Notes on a nanobody against the C. brenneri Up-regulated in Daf-2 domain protein

Target, Up-regulated in Daf-2 domain-containing protein from Caenorhabditis brenneri (possibly a single domain of it): MSDQPYQKAPSDLFVNERKAKVSLMNGSNILFMARVCYQYTGQTPQFSKFMVIAPGEWVTAFDPITYWTGVGTSGQIQWKIQGIRLEESHSDNDLTIKYNGKAYTHGGLMQTNGGAWMTHNLWAGDEGRWIELTLGQPNGRISSPVIGSEDWPFTDA
Starting binder, a nanobody of 121 residues: QVQLVESGGGLVQAGGSLRLSCTASGYISDFSIMAWYRQAPGKERELVAAIYDEEFTSYADSVKGRFTISRDNTKNTVSLQMDSLKPEDTAVYYCNALIFGTADTGDQDFWGQGTQVTVSS

Predicted starting complex, target first:
Amino acid sequence: MSDQPYQKAPSDLFVNERKAKVSLMNGSNILFMARVCYQYTGQTPQFSKFMVIAPGEWVTAFDPITYWTGVGTSGQIQWKIQGIRLEESHSDNDLTIKYNGKAYTHGGLMQTNGGAWMTHNLWAGDEGRWIELTLGQPNGRISSPVIGSEDWPFTDA
Amino acid sequence: QVQLVESGGGLVQAGGSLRLSCTASGYISDFSIMAWYRQAPGKERELVAAIYDEEFTSYADSVKGRFTISRDNTKNTVSLQMDSLKPEDTAVYYCNALIFGTADTGDQDFWGQGTQVTVSS
Repeated sequence: MSDQPYQKAPSDLFVNERKAKVSLMNGSNILFMARVCYQYTGQTPQFSKFMVIAPGEWVTAFDPITYWTGVGTSGQIQWKIQGIRLEESHSDNDLTIKYNGKAYTHGGLMQTNGGAWMTHNLWAGDEGRWIELTLGQPNGRISSPVIGSEDWPFTDA
Repeated sequence: QVQLVESGGGLVQAGGSLRLSCTASGYISDFSIMAWYRQAPGKERELVAAIYDEEFTSYADSVKGRFTISRDNTKNTVSLQMDSLKPEDTAVYYCNALIFGTADTGDQDFWGQGTQVTVSS
């Protein structure tokens, strides 16, 4: 039994719309153009903008996402990370996505779990907090305040 | 299966404008990556402009400020507005779509047949 006995508050007795923030961090050693994909059951999937993220950097993917909690909710929260490796250009003919004075071009595509949606639910205690996603090799990660961290493969498609 | 068809190419005087259009024959996911490439005679194909979502775009340095890529997801089209055209813009322009795959399909890469753009001096 927890040290704080749980009693259903009025908000827990009803469906509550809740909001959280989502970050994406590049835990790899490669420059990525990447985004977060988010879906709550019954809602249209949401996709963040693609963002260029250097190793060790993080960006805001969503501010906010919306989810629901309370008695009678049965939705699940599903996630993907989608990334495009950026490789240094070695030719004047390559596309020049400029970052820190260097030119880059498209490398391969990568996604969590081969493009399958990954479940990581959020709870009342996550409201207003950061949900932190990390891309990396061989794994992506999600960390949320209430239930903690999960890893998923992040591989070439 | 996705097929890409380009249109809008032609002959134009330097300083002029053209608008290229690329239409997909099937549904392209709203979140596919679309791009324009070009290839001049004797040169390698080069990426000209890309659109990754509704707002994120990238351009080759040689066309930045003169070309604008846009997409209309309701018509499954991507367009390239080309202003202030120069003779060095002469090339065959190709539409490209890169679609993130699923567990079953893998990533998919589609190319159009190309449309000629010729800029006279």

Residues are numbered sequentially along each chain as shown, not by an antibody scheme. Both the structures and the binding outcomes here were computed from modelled complexes; nothing was measured.

The site is a broad strand surface on the target with loops at its edges. It mixes greasy and aromatic residues (Met33, Phe47, Phe50, Val52, Ile84, Leu95, Ile97, Leu109, Trp117) with basic ones (Arg35, Lys49, Lys80, Lys98). In the starting model, the binder's CDR2 covered Met33, Phe50 and Val52 with Tyr52 and Phe56, while its CDR3 reached Leu109 and Gln111 through Phe100 and neighbours. Phe31 in CDR1 met Arg35. Each trial below altered the best design so far, called the parent.

1. Trial 1 put leucine in place of Phe31 in the binder's CDR1. The phenylalanine's recorded contact was a hydrogen bond from its backbone to the target's Arg35. Given this mutation, the model expected binding that was greatly diminished, and the parent stayed. The variant could not be placed reliably on the target, so there were no new contacts to read. Leucine is still greasy but has lost the aromatic ring, which may matter here.

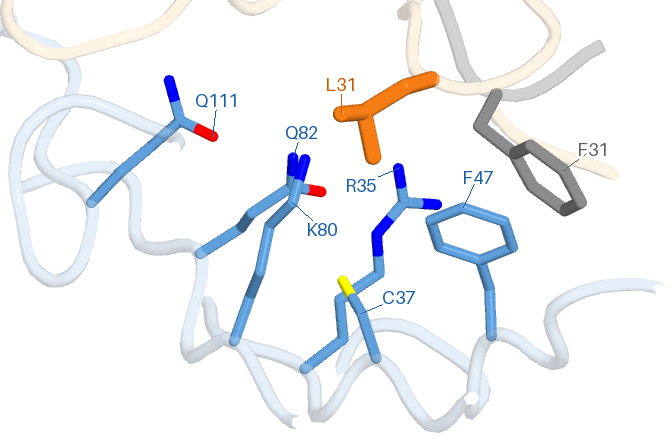
Leucine in place of Phe31, laid onto the earlier pose near target residues Arg35, Phe47 and Gln111, with the old side chain gray, the new one orange and the target's residues blue. The close-ups each come from a single predicted structure, whose polar contacts are dashed; some don't hold up in repeat predictions, and the text doesn't count them.

2. Trial 2 put leucine in place of Phe100 in CDR3. That phenylalanine lay against the target's Phe50, Gln82, Gly83, Leu109 and Gln111. Relative to the parent, the mutation made for a far poorer predicted binder, and it was dropped. Again the model gave no dependable placement. A likely reason is that leucine is smaller and not aromatic, so it would fill less of a pocket that the ring had covered widely.

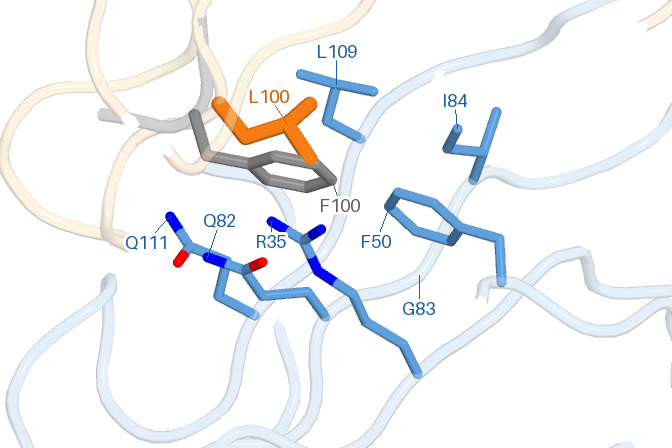
Leucine in place of Phe100, laid onto the earlier pose near target residues Phe50, Gln82, Leu109 and Gln111.

3. Trial 3 put phenylalanine in place of Leu98, also in CDR3, where the leucine rested on the target's Leu109. Taken alone, this variant was predicted to bind less tightly than the parent, which was kept. Its pose was too uncertain to show what the new ring touched. The extra bulk may simply not have been welcome beside Leu109.

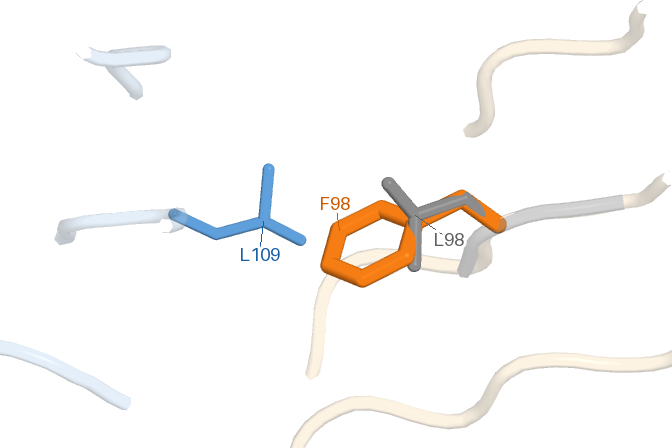
Phenylalanine in place of Leu98, laid onto the earlier pose beside target residue Leu109.

4. Trial 4 returned to Leu98, still resting on the target's Leu109, and put glutamate there. The mutation was likely an improvement, and by prediction a large one, so this variant became the parent. Glu98 itself made only slight contact with Leu109. The whole pose shifted: the binder's Asp53 now lay against the target's Phe50, and Ser58 met Ile97 and hydrogen-bonded to His106, while Ile33 left Ile84 and Phe100 left Phe50 and Gln111. The glutamate's own contacts don't explain the gain; perhaps a charged side chain suits this loosely held spot better than a greasy one.

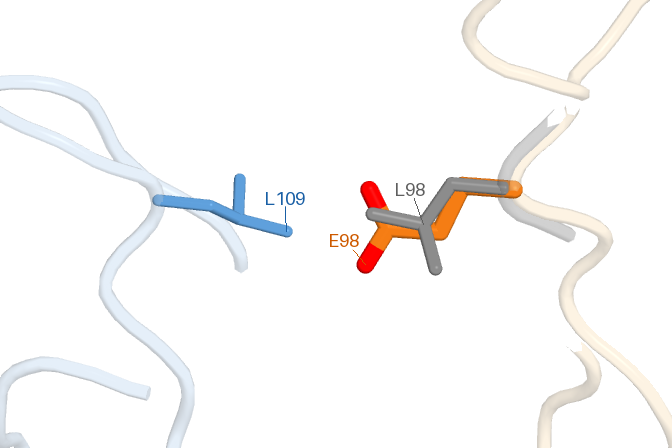
Glutamate in place of Leu98 near target residue Leu109, with the old binder laid onto the new pose.

5. Trial 5 combined three mutations: aspartate in place of Ser32, tryptophan in place of Phe56 and phenylalanine in place of Tyr59. Ser32 had no steady contact. Phe56, in CDR2, sat among the target's Met33, Phe50, Val52 and Tyr99, and Tyr59 paired backbone to backbone with Thr96. What was modelled appeared to impair binding severely, so the parent stood. No trustworthy pose came out, and the trio can't be separated on this evidence.

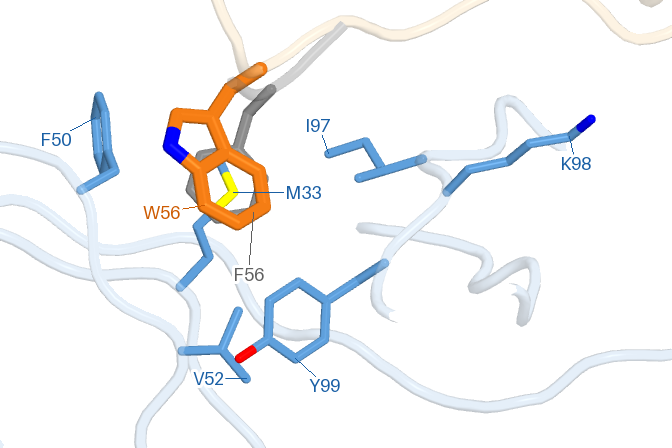
Tryptophan in place of Phe56, laid onto the earlier pose near target residues Met33, Phe50, Val52 and Tyr99.

6. Trial 6 combined aspartate in place of Ser32, leucine in place of Glu98 and leucine in place of Ile99. In the parent, only Glu98 of these touched the target, grazing Leu109. Given these mutations, the model expected diminished binding, and the parent stayed. Asp32 did form a salt bridge with the target's Arg35, and the binder's Asp61 formed one with Lys98. But the pose shifted, and Phe31 lost both its backbone hydrogen bond to Arg35 and its packing on Phe47. New salt bridges evidently did not guarantee a better prediction, though no single mutation can be blamed.

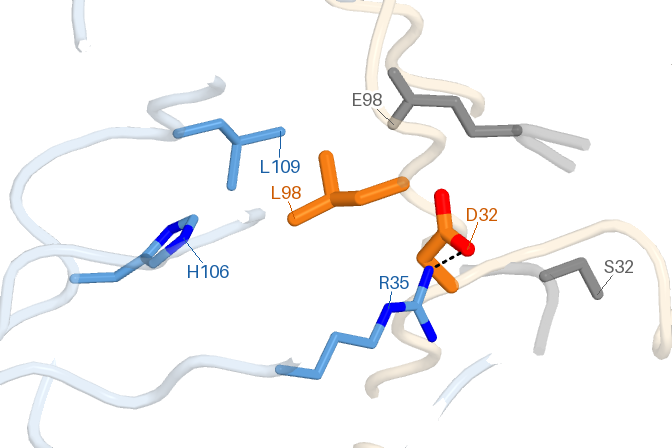
Aspartate in place of Ser32 and leucine in place of Glu98, near target residues Arg35, His106 and Leu109.

7. Trial 7 put threonine in place of Gly101 in CDR3, where the glycine's backbone hydrogen-bonded to the target's Trp117. Relative to the parent, this was a far poorer predicted binder, and it was not carried forward. The variant had no dependable pose. Glycine has no side chain, so threonine's added bulk may have been hard to fit here.

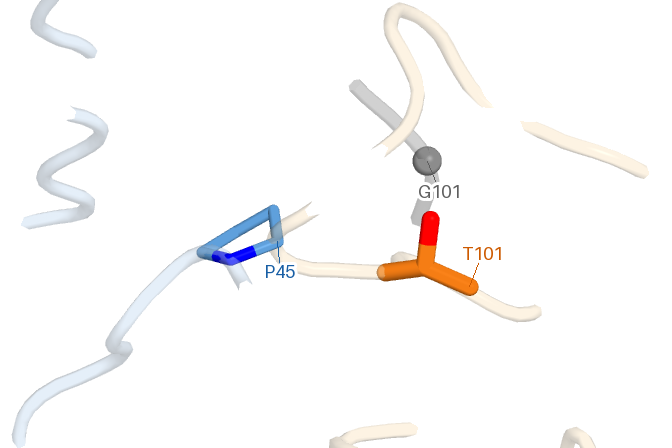
Threonine in place of Gly101, laid onto the earlier pose near target residue Pro45.

8. Trial 8 put glutamate in place of Ala103 in CDR3. The alanine's backbone hydrogen-bonded to the target's Gln39, and its side chain lay against Trp117. Taken alone, this variant was predicted to bind much less tightly than the parent, which remained. Its placement was unreliable. A charged side chain is probably a poor partner for the aromatic face of Trp117.

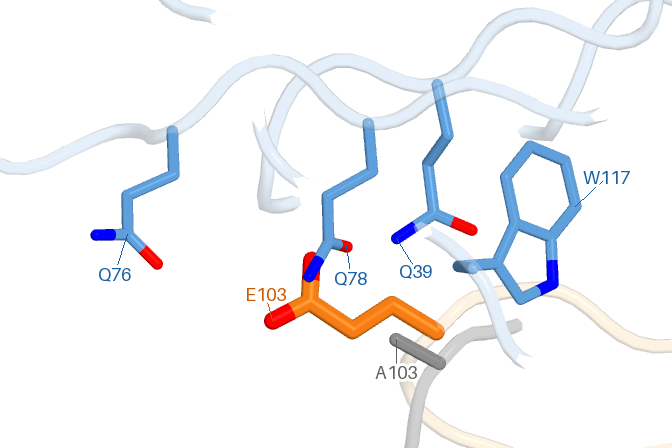
Glutamate in place of Ala103, laid onto the earlier pose near target residues Gln39, Gln78 and Trp117.

9. Trial 9 put glutamine in place of Phe31. In the parent, that phenylalanine's backbone hydrogen-bonded to the target's Arg35 and its side chain packed on Phe47. The mutation was likely an improvement, a plain one, and the variant became the parent. Gln31 kept both contacts, so they don't explain the gain. One possibility is that a polar side chain is more at ease beside the charged Arg35.

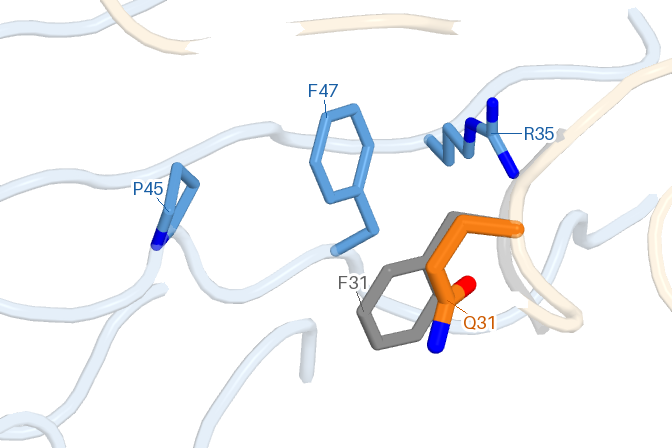
Glutamine in place of Phe31 near target residues Arg35, Pro45 and Phe47.

10. Trial 10 put leucine in place of Gln31, which held Arg35 through its backbone and packed on Phe47. What was modelled appeared to impair binding severely, and the parent was kept. Leu31 only grazed Arg35. The pose moved as well, and the binder's Asp53 lost Phe50 while Ser58 lost Ile97 and His106. Leucine offers neither an aromatic ring nor a polar group, which may be why it fared badly from both starting points.

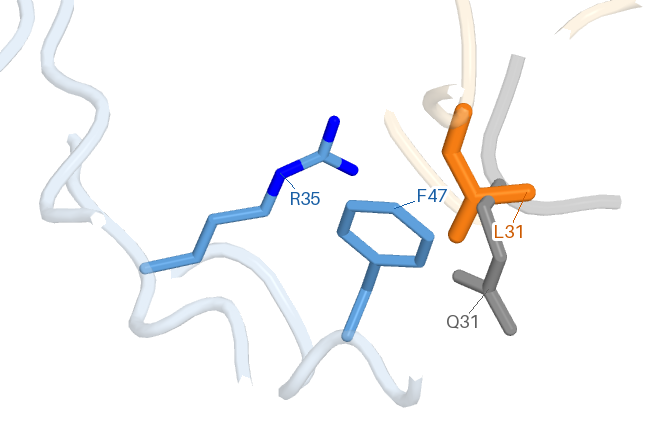
Leucine in place of Gln31 near target residues Arg35 and Phe47.

11. Trial 11 tested tryptophan in place of Phe56 by itself. The phenylalanine packed on the target's Met33, Phe50, Val52 and Tyr99. Given this mutation, the model expected greatly diminished binding, so the parent stayed. On paper the contacts looked richer: Trp56 kept all four neighbours, added Ile97 and hydrogen-bonded to the backbone of Phe50. Only a hydrogen bond from Ser58 to the backbone of Thr96 was lost. The contact list doesn't account for so large a drop, though the bigger ring system may strain the fit.

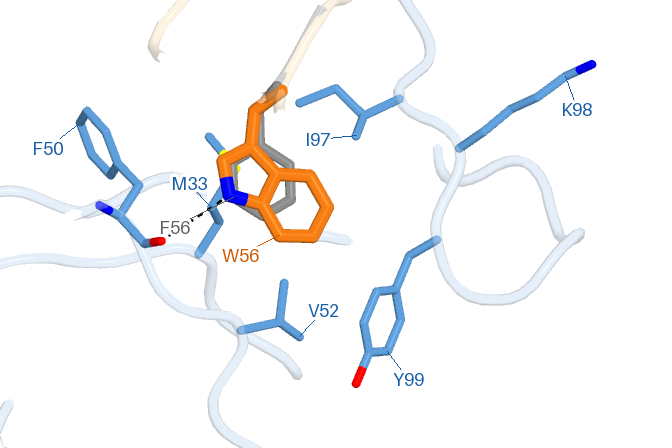
Tryptophan in place of Phe56 near target residues Met33, Phe50, Val52, Ile97 and Tyr99.

12. Trial 12 tested phenylalanine in place of Tyr59 by itself. The tyrosine paired backbone to backbone with the target's Thr96. Relative to the parent, the variant was an equivalent binder by prediction, and the parent was left as it was. The backbone pairing survived. That makes sense, since the mutation removes only a side-chain hydroxyl, which had no recorded contact.

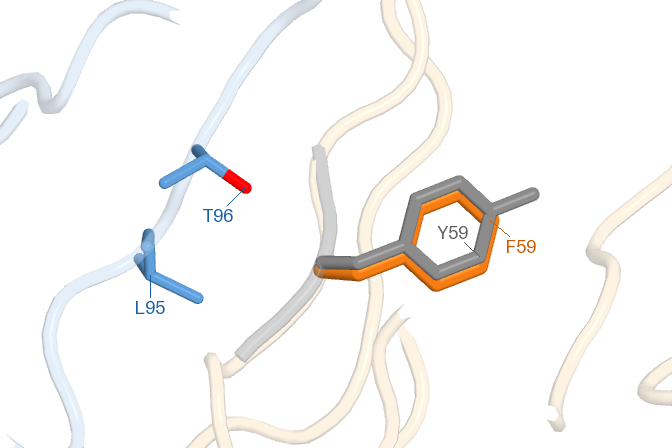
Phenylalanine in place of Tyr59 near target residues Leu95 and Thr96.

13. Trial 13 combined asparagine in place of Gln31, glycine in place of Thr102 and isoleucine in place of Ala103. Gln31 held Arg35 and Phe47, Thr102 packed on the target's Gln39 and Pro45, and Ala103 held Gln39 through its backbone and touched Trp117. Taken together, the three were predicted to bind more tightly than the parent, and the triple variant replaced it. Asn31 kept both of Gln31's contacts. Gly102 touched its surroundings only lightly, and Gly101 lost its backbone hydrogen bond to Trp117. Ile103 kept Ala103's contacts and added Gln78, so its larger greasy surface may have helped, but the trial doesn't isolate it.

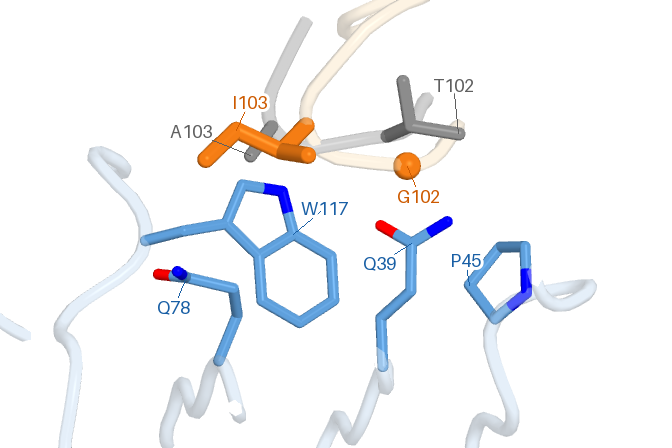
Isoleucine in place of Ala103 and glycine in place of Thr102 near target residues Gln39, Pro45, Gln78 and Trp117.

14. Trial 14 combined glutamate in place of Asn31, tyrosine in place of Phe56 and methionine in place of Gly102. Asn31 held Arg35 and Phe47, Phe56 sat among Met33, Phe50, Val52 and Tyr99, and Gly102 had only light contacts. The combination was likely a setback, and a large one, so the parent stayed. With no reliable pose and three changes at once, the cause stays open.

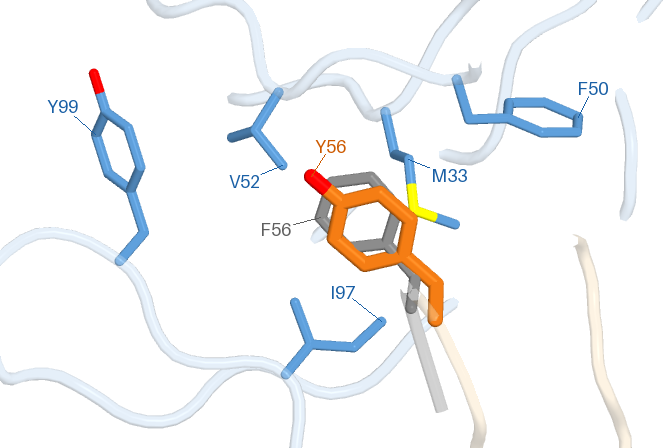
Tyrosine in place of Phe56 near target residues Met33, Phe50, Val52, Ile97 and Tyr99.

15. Trial 15 combined isoleucine in place of Met34, alanine in place of Phe100 and glutamate in place of Asp107. Met34 had no steady contact, Phe100 packed on the target's Phe47, Gln82 and Leu109, and Asp107 formed a salt bridge with Lys80. What was modelled appeared to impair binding severely, and the parent was retained. No dependable pose emerged. Losing the large ring at position 100 is a plausible contributor, but the other two changes can't be excluded.

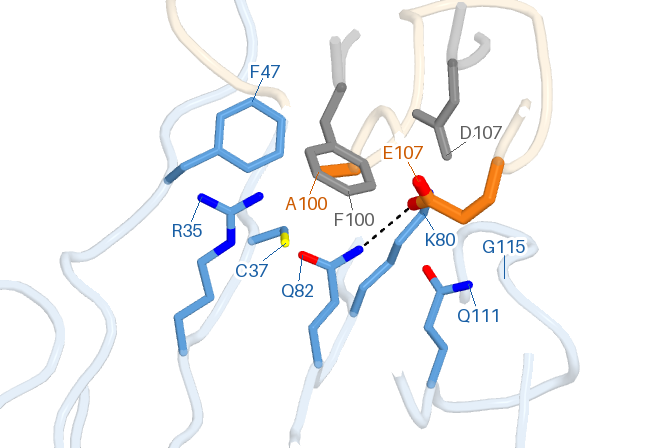
Alanine in place of Phe100 and glutamate in place of Asp107 near target residues Phe47, Lys80, Gln82 and Gln111.

The best design was therefore the triple variant from trial 13, predicted to be a far better binder than the starting one. It differs from the start by Asn31, Glu98, Gly102 and Ile103.

Final binder: QVQLVESGGGLVQAGGSLRLSCTASGYISDNSIMAWYRQAPGKERELVAAIYDEEFTSYADSVKGRFTISRDNTKNTVSLQMDSLKPEDTAVYYCNAEIFGGIDTGDQDFWGQGTQVTVSS

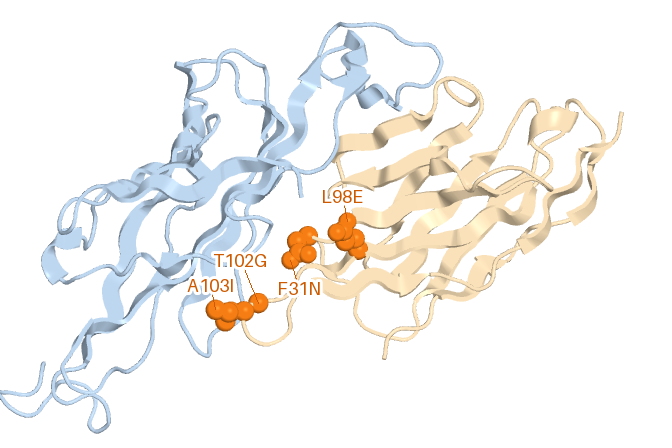
The whole final complex, with the target pale blue, the binder pale orange and the side chains that differ from the start shown as orange spheres.

What does this target want from a binder? The predictions favor an aromatic CDR2 anchor at position 56 against Met33, Phe50, Val52 and Tyr99. Phenylalanine served there; tryptophan did badly even alone, and tyrosine failed only in company. In CDR3, keep phenylalanine at 100, since leucine was much worse and alanine fell within a poor combination. At 31, a neutral polar side chain beside Arg35 and Phe47 looks best: glutamine helped alone, asparagine within a winning trio. Avoid leucine there; glutamate is doubtful.

At 98, glutamate was favored over leucine, and phenylalanine was worse than leucine. Leave Gly101 alone. At 103, small or greasy side chains suit Trp117, whereas glutamate does not, though isoleucine's own share is unproven. Asp107, facing Lys80, is worth keeping on present evidence. The hydroxyl of Tyr59 seems dispensable. Finally, don't judge a mutation by its contacts alone: tryptophan at 56 gained contacts and still fell far behind.